The target is a bacterial HicB-like antitoxin from a toxin-antitoxin system, and the sequence shown may be just one domain of the protein.

Target sequence: MKFKAVIRKGEDFGYVAEVPSLPGCVSQGDSIRKAIANIKEAIGLYIEDMKPEEIKKAADSKTELYEIAV

The site spans several strands, their connecting loops and a neighboring helical face. The strands present V16, E18, V26 and Q28, while the helical face sets acidic E41 and D49 beside hydrophobic L45 and Y46.

The binder is a nanobody, numbered sequentially along its chain, that meets the site mainly through its CDR2 and CDR3 loops.

Starting design: QVQLVESGGGLVQAGGSLTLSCVASGRTSSLDAMGWFRQAPGKEREFVAAIILGSGFTNYADSVKGRFTISRDDAKNTVYLQMNSLKPEETAVYYCAAAKRVKILNRPRYYDYWGQGTQVTVSS

Here is the predicted structure of the unmutated complex.
């Protein structure tokens, strides 16, 4: 089961990861690898309180990211 | 240990504005995030807003987006909640909370420290 995460650089330092399909599920780390490890832990905790059909819907994201030249 | 003290609560008319402050003291360098929750009589404590202190990342409950703004002043170890266009249903005790590690910003059980609360009353 996989969830899509968005990782971005923090304003002052570090990296922030969030899961768009799980509102409030956020982590941070000093590196991208640490932010990924922390978001995996956060996802696990988040879904403990969810019904199976809600978990499947949140994991079944069709979201894609594109670069658009302007 | 960390202590949190809220201030700025009070009585305000519907449509009005109010700014809450939360001052953190003690071992504040261990904190990853601070946030605001609120509890109306007979209701569960609900998430309002949170900020990750290092990155500046903010998260808001859908019901307050566009009207409330969370911010910080690192030099004062203070987090602010600017509340605009207040509604009577936002009458509640507002609690400041802080977490040593950010995990789930919108769930109270992941916050390690809590203030005593400040009453906000929005009259019609």
């Amino acid at each position: 089961m996989k969830f899509k995460a968005v990782i971005r650089k923090g304003e002052d330092f570090g990296y922030v990861a969030e899961v768009p399909s799980l509102p409030g599920c956020v982590s941070q780390g000093d590196s991208i690898r640490k932010a990924i490890a922390n978001i995996k832990e956060a996802i696990g905790l988040y879904i403990e309180d969810m019904k199976p059909e809600e978990i499947k819907k949140a994991a079944d994201s069709k979201t894609e990211l594109y670069e658009i030249a302007v | 240990q960390v202590q949190l003290v809220e201030s700025g609560g009070g009585l305000v008319q519907a449509g009005g504005s109010l700014t809450l402050s939360c001052v953190a003291s003690g071992r504040t360098s261990s904190l990853d995030a601070m946030g605001w929750f609120r509890q109306a009589p007979g209701k569960e404590r609900e998430f309002v807003a949170a900020i990750i202190l290092g990155s500046g990342f903010t998260n808001y409950a859908d019901s307050v987006k566009g009207r409330f703004t969370i911010s910080r002043d690192d030099a004062k170890n203070t987090v602010y909640l600017q509340m605009n266009s207040l509604k009577p249903e936002e009458t509640a005790v507002y609690y400041c909370a802080a977490a040593k590690r950010v995990k789930i910003l919108n769930r109270p059980r992941y916050y390690d420290y809590w203030g005593q609360g400040t009453q906000v009353t929005v009259s019609s």

All structures and changes in binding described here are predictions, not measurements. Each step mutates the incumbent, the best design so far, and is judged against it. Mutations are always in the binder.

## Step 1: K103→I

In CDR3, K103 forms a salt bridge with target E41, rests against L45 and makes a backbone hydrogen bond with V26. Isoleucine here is computed to be about neutral, so the incumbent stays. I103 keeps the backbone bond and packs against target A42 and L45. That hydrophobic contact may make up for the lost charge pair.

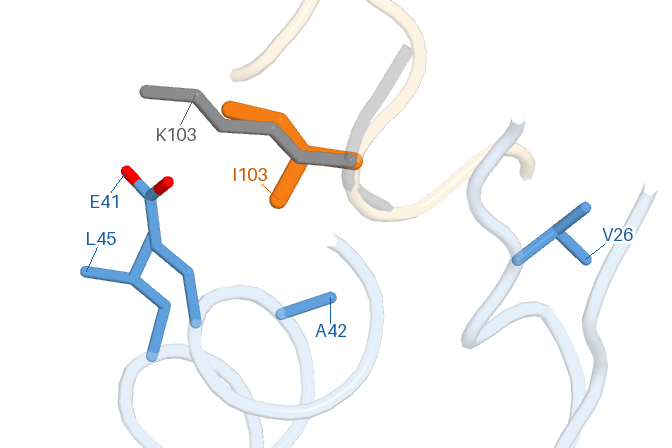
K103→I near target V26, E41, A42 and L45, with the old side chain gray, the new one orange and target residues blue. Only one of the repeated predictions is pictured each time, with dashes for its possible hydrogen bonds; some don't hold up in repeat predictions, and the text doesn't count them.

## Step 2: S55→Q + K103→R

S55, in CDR2, shares a backbone hydrogen bond with target E11, and K103 still bridges to E41. The pair is computed to be favorable and is carried forward. Q55 trades its backbone bond for packing on target V16, while R103 shows only the backbone bond to V26. Glutamine's longer reach may help, but neither mutation can be credited alone.

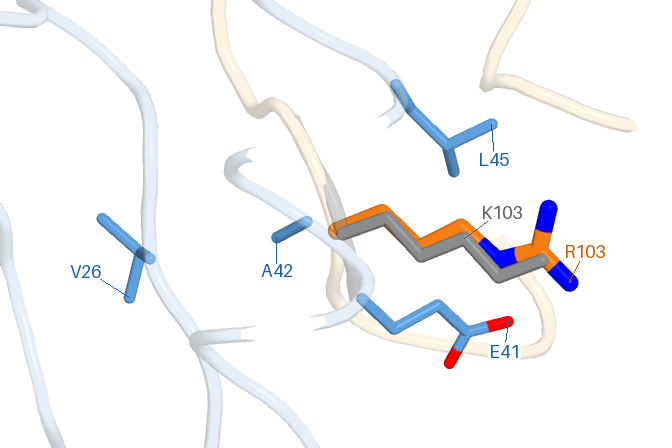
K103→R with target V26, E41, A42 and L45.

## Step 3: Q55→E + R103→S + Y110→R

Q55 lies against target V16, R103 pairs with the V26 backbone, and Y110 in CDR3 covers L45. Computed to be unfavorable, the trio is dropped. All those contacts survive, and E55 even adds a hydrogen bond to the target's E11 backbone. The contacts do not explain the loss, though a new negative charge beside an acidic loop could contribute.

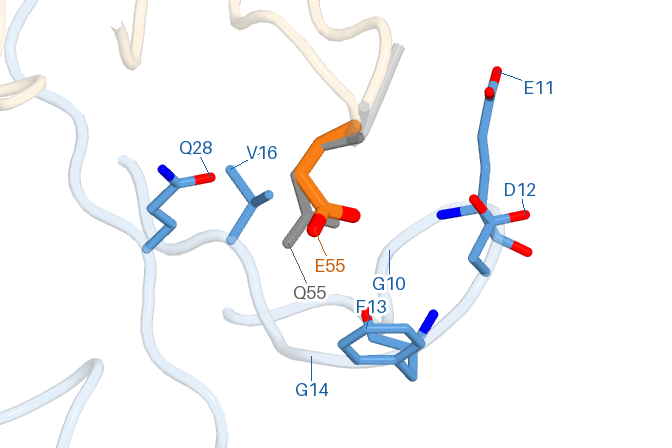
Q55→E among target G10, E11, D12, F13, G14, V16 and Q28.

## Step 4: F57→Y + Y110→F

F57 in CDR2 lies across target R8, V16, E18 and V26, and Y110 rests on L45. This exchange of aromatics is computed to be favorable, giving a new incumbent. Y57 loses R8 but adds a hydrogen bond to E18, and F110 stays on L45. Plausibly, a hydroxyl suits the partly polar strand surface and a plain ring suits the leucine, though the effects are not separated.

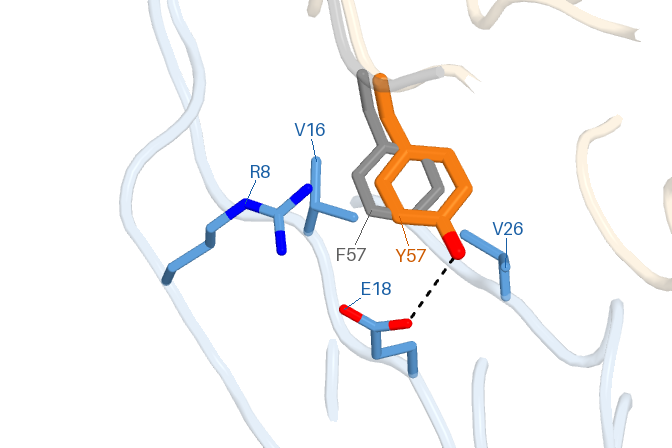
F57→Y with target R8, V16, E18 and V26.

## Step 5: V102→I + R103→S + R107→Q

In the incumbent's CDR3, V102 packs along target V26, S27 and Q28, and R103 now reaches L45. R107 packs and hydrogen-bonds with target Y46 and forms a salt bridge with D49. The combination is computed to be unfavorable and is set aside. I102 keeps valine's contacts, S103 touches A42 instead of L45, and Q107 only grazes Y46. Losing arginine's hold on the helical face is a likely cost.

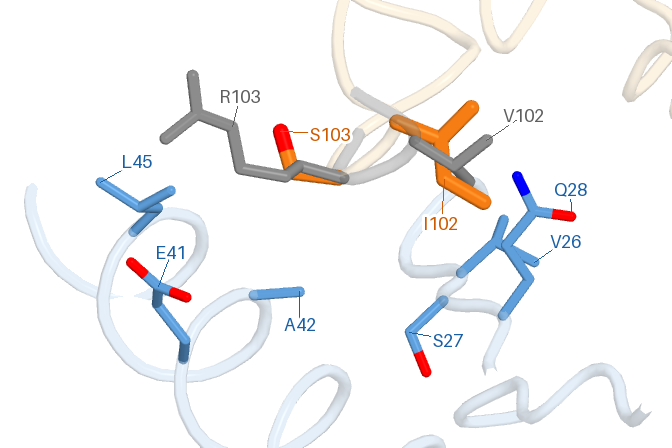
R103→S and V102→I with target V26, S27, Q28, E41, A42 and L45.

## Step 6: V102→M + R103→Y

V102 again starts against the target's V26 to Q28 strand, with R103 on V26 and L45. The result is computed to be unfavorable, and the incumbent holds. Y103 packs on target E41, A42 and L45 and hydrogen-bonds to E41, but M102 only brushes the strand. Flexible methionine may fit less snugly than valine, showing that extra contacts at one position need not improve the whole.

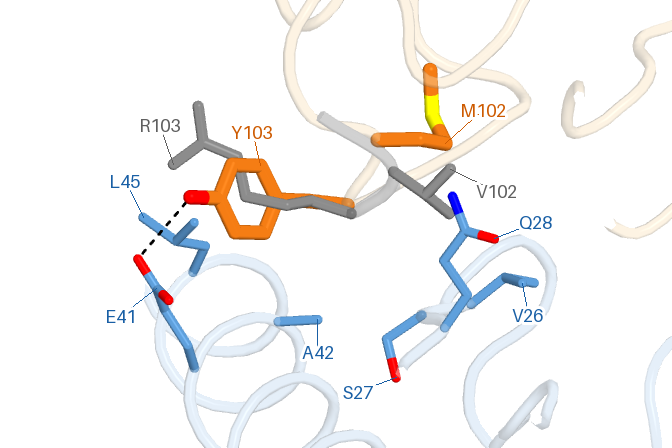
R103→Y and V102→M with target V26, S27, Q28, E41, A42 and L45.

## Step 7: G54→K + R103→I + L105→K

G54 in CDR2 skims the target's E11 to F13 loop. R103 and L105 make backbone hydrogen bonds with target V26 and G24, and pack on L45 and V26 respectively. These mutations are computed to be strongly unfavorable and are discarded. No reliable binding arrangement emerges, so there are no new contacts to read. Since isoleucine at 103 is tolerated in step 1, suspicion falls on the lysines, perhaps the one placed against hydrophobic V26.

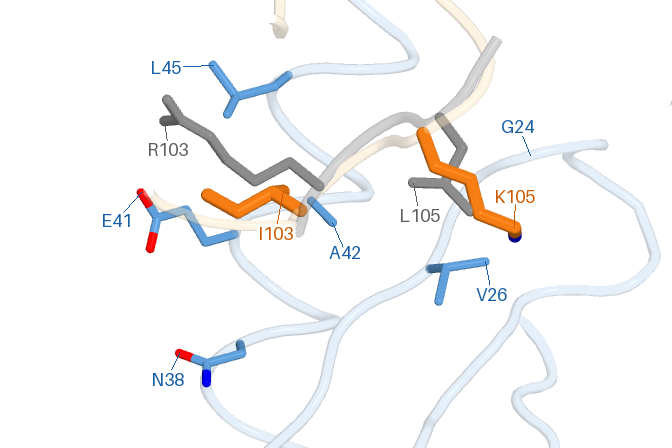
R103→I and L105→K with target G24, V26, N38, E41, A42 and L45.

## Step 8: N59→Y

N59, in CDR2, makes only glancing contact with target G24. Tyrosine is computed to be favorable and joins the incumbent. Y59 packs against target P23 and G24 and hydrogen-bonds to the G24 backbone. This lone mutation earns the credit, probably because the larger side chain spans a gap that asparagine leaves open.

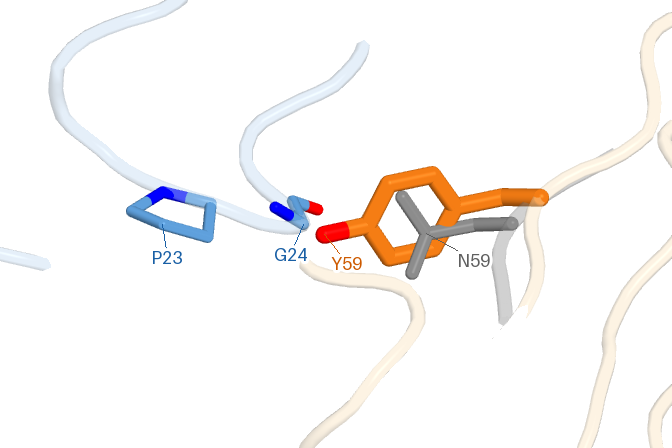
N59→Y beside target P23 and G24.

## Step 9: Y57→S

Y57 covers target V16, E18 and V26 and hydrogen-bonds to E18. Shrinking it to serine is computed to be unfavorable, so tyrosine remains. S57 finds a hydrogen bond to target R8 but loses the packing, and the binder's Y59 shifts from G24 to V26. One small polar group apparently cannot replace a ring spread over the strands.

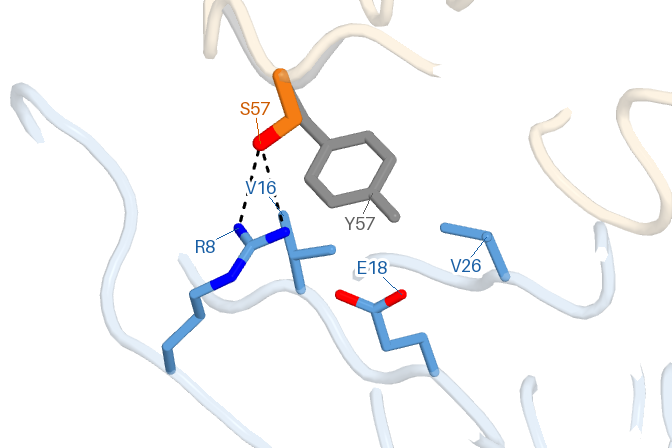
Y57→S with target R8, V16, E18 and V26.

## Step 10: V102→I + R103→Q

V102 lines the target strand through Q28, while R103 holds the V26 backbone and leans on L45. This pairing is computed to be unfavorable and is not kept. I102 sits only loosely on the strand, and Q103 hydrogen-bonds to target E41 but leaves L45. Looser packing may be responsible, although I102 packs normally in step 5, so its extra bulk is not clearly at fault.

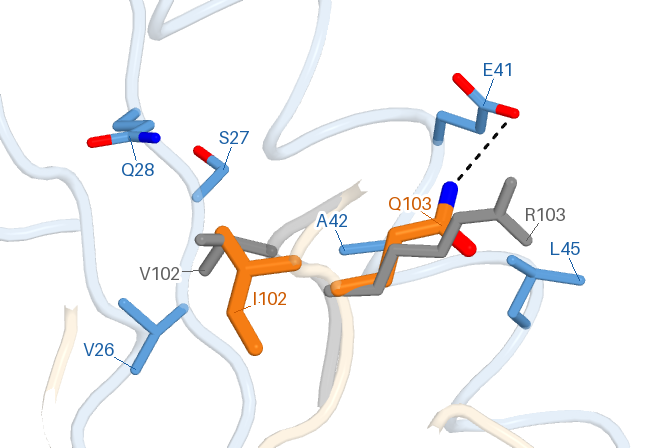
R103→Q and V102→I with target V26, S27, Q28, E41, A42 and L45.

## Step 11: I52→L

I52 in CDR2 packs against target V16. Its isomer leucine is computed to make little difference, leaving the incumbent in place. L52 keeps V16 and adds target Q28, while the binder's Q55 loses a hydrogen bond to that same glutamine. Gain and loss may roughly cancel.

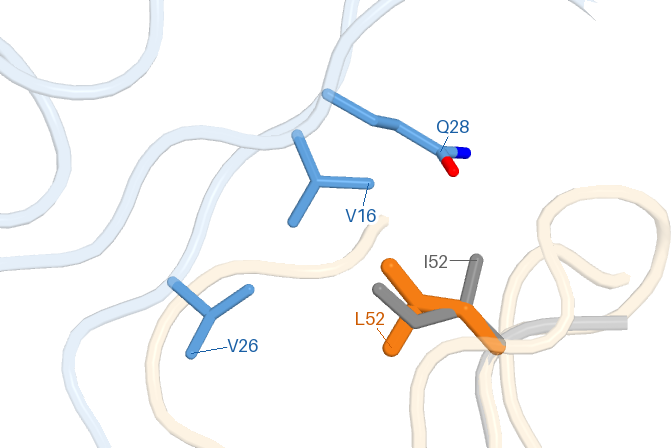
I52→L with target V16, V26 and Q28.

## Step 12: R101→P + N106→R

In CDR3, R101 hydrogen-bonds to target N38 and forms a salt bridge with E41, while N106 hydrogen-bonds to the P23 backbone. Together the mutations are computed to be strongly unfavorable, and both are rejected. P101 has no lasting contact, and R106 packs on target P23 and G24 without the hydrogen bond. Polar anchors vanish at both positions, and proline may also distort the loop.

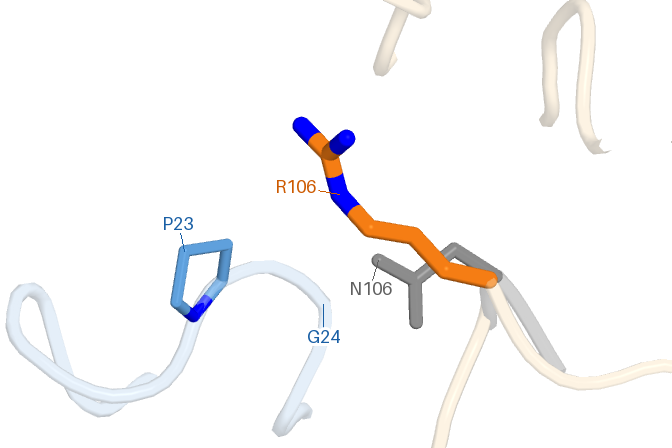
N106→R beside target P23 and G24.

## Step 13: R109→F + F110→L

R109 in CDR3 forms a salt bridge with target D49, and its neighbor F110 covers L45. The change is computed to be unfavorable, so both residues stay. F109 finds no stable partner, whereas L110 still packs on L45. The missing charge pair is the visible loss, though leucine's smaller surface could also matter.

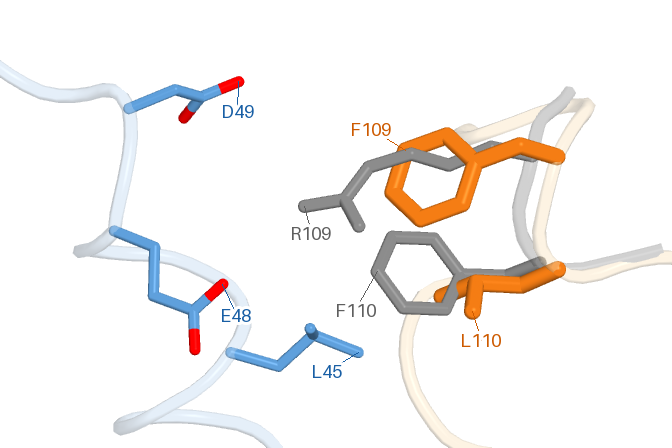
R109→F and F110→L with target L45, E48 and D49.

## Step 14: I52→V + F110→E

I52 and F110 make hydrophobic contacts with target V16 and L45 respectively. Replacing both is computed to be unfavorable, and the incumbent stands. V52 leaves V16 and only grazes target V26 and Q28, while E110 makes no sustained contact. Valine may be too short, and glutamate is a poor chemical match for a leucine flanked by acidic residues.

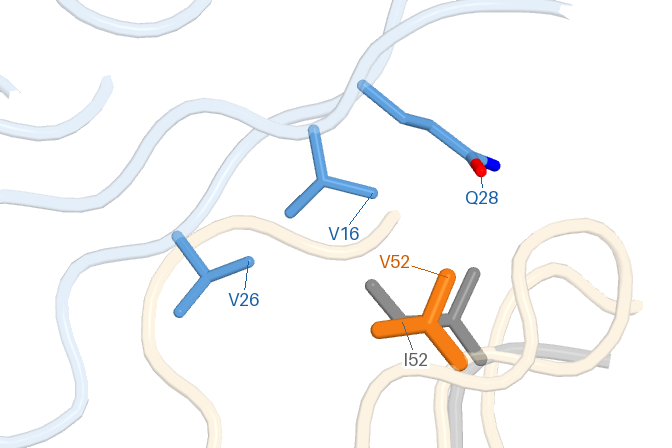
I52→V with target V16, V26 and Q28.

## Step 15: D32→Y + G54→N + L105→Y

D32 in CDR1 hydrogen-bonds to target Q28, G54 has no consistent contact, and L105 packs on V26 while pairing with the G24 backbone. The set is computed to be roughly neutral and is not adopted. N54 reaches target F13, and Y105 adds packing on G24. Y32 rests on Q28 without the hydrogen bond, and the binder's Y57 moves from E18 toward R8 and K9. These gains and losses may balance.

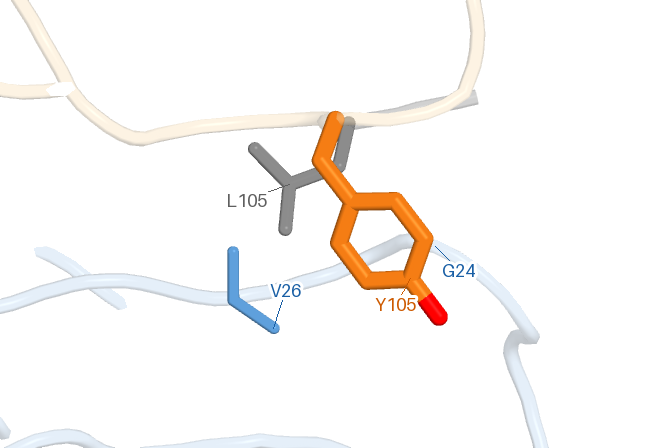
L105→Y with target G24 and V26.

## Step 16: L31→I + G54→N + L105→Y

Neither L31 in CDR1 nor G54 keeps hold of the target, while L105 contacts G24 and V26. This version is computed to be favorable and becomes the incumbent. N54 and Y105 repeat their contacts from step 15, and I31 stays clear of the target. The binder's D32 keeps its hydrogen bond and adds packing on target Q28, while Q55 spreads onto G14 and Y15. Retaining D32 may explain the difference from step 15, but I31 could also act indirectly.

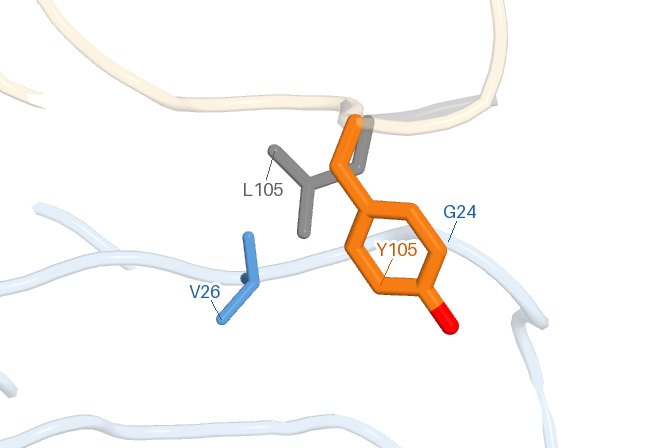
L105→Y against target G24 and V26.

## Step 17: R101→D + Y105→R

R101 forms a salt bridge with target E41, and Y105 lies over G24 and V26. The double mutation is computed to be strongly unfavorable and is abandoned. D101 loses contact, while R105 keeps its backbone bond and V26 but no longer packs on G24. Reversing the charge near E41 probably turns attraction into repulsion, although losing the ring may share the blame.

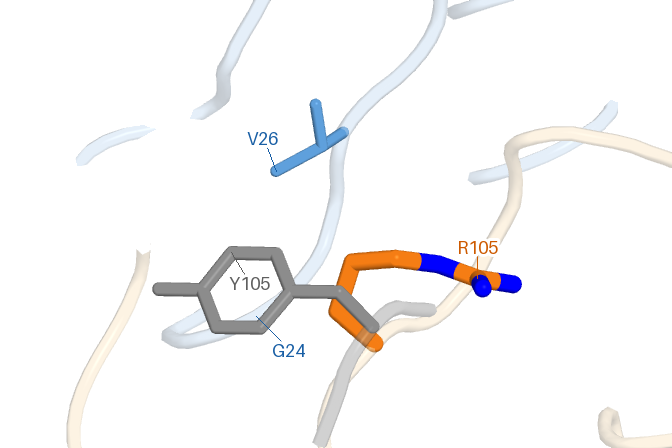
Y105→R with target G24 and V26.

## The final design

The best design overall comes from step 16 and carries L31→I + G54→N + S55→Q + F57→Y + N59→Y + K103→R + L105→Y + Y110→F. It is predicted to bind far better than the starting design, with a confidently modelled interface.

Final sequence: QVQLVESGGGLVQAGGSLTLSCVASGRTSSIDAMGWFRQAPGKEREFVAAIILNQGYTYYADSVKGRFTISRDDAKNTVYLQMNSLKPEETAVYYCAAAKRVRIYNRPRFYDYWGQGTQVTVSS

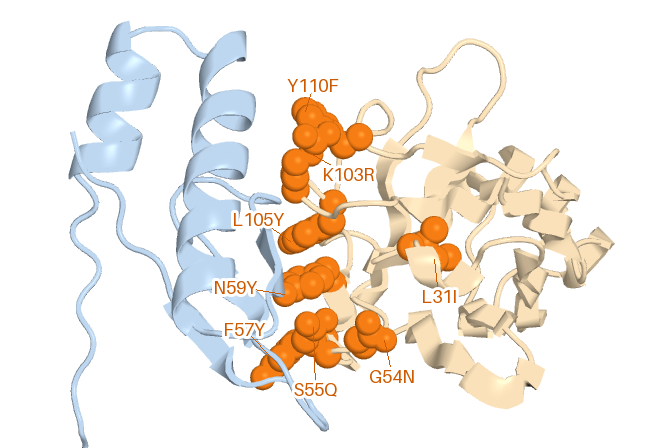
The final complex, with the target pale blue, the binder pale orange and side chains that differ from the start as orange spheres.

## What this target wants

The predictions favor a CDR3 that pairs its backbone, at 103 and 105, with target V26 and G24. Around that pairing they favor valine at 102, tyrosine at 105 and N106 bonded to the target's P23 backbone. The helical face suits hydrophobic I104 and F110 over target L45, surrounded by positive charge. In the final model, the binder's R101 and R103 meet target E41, and R107 meets D49. Charge at 103 seems negotiable, since isoleucine does about as well as lysine.

In CDR2, the clearest evidence supports tyrosines at 57 and 59, both tested by single mutations. Their partners shift between models, ending with Y57 on target R8, K9 and V16 and Y59 on E18, so coverage may matter more than any one hydrogen bond. The favored design also puts neutral amides at 54 and 55 against the target's G10 to V16 stretch and keeps D32 bonded to target Q28. Position 52 accepts isoleucine or leucine.

The predictions argue against shrinking 57 to serine. More tentatively, because these mutations come in combinations, they disfavor removing the arginines at 101, 107 or 109, enlarging 102, placing positive charge at 105, and adding acidic side chains at 55, 101 or 110.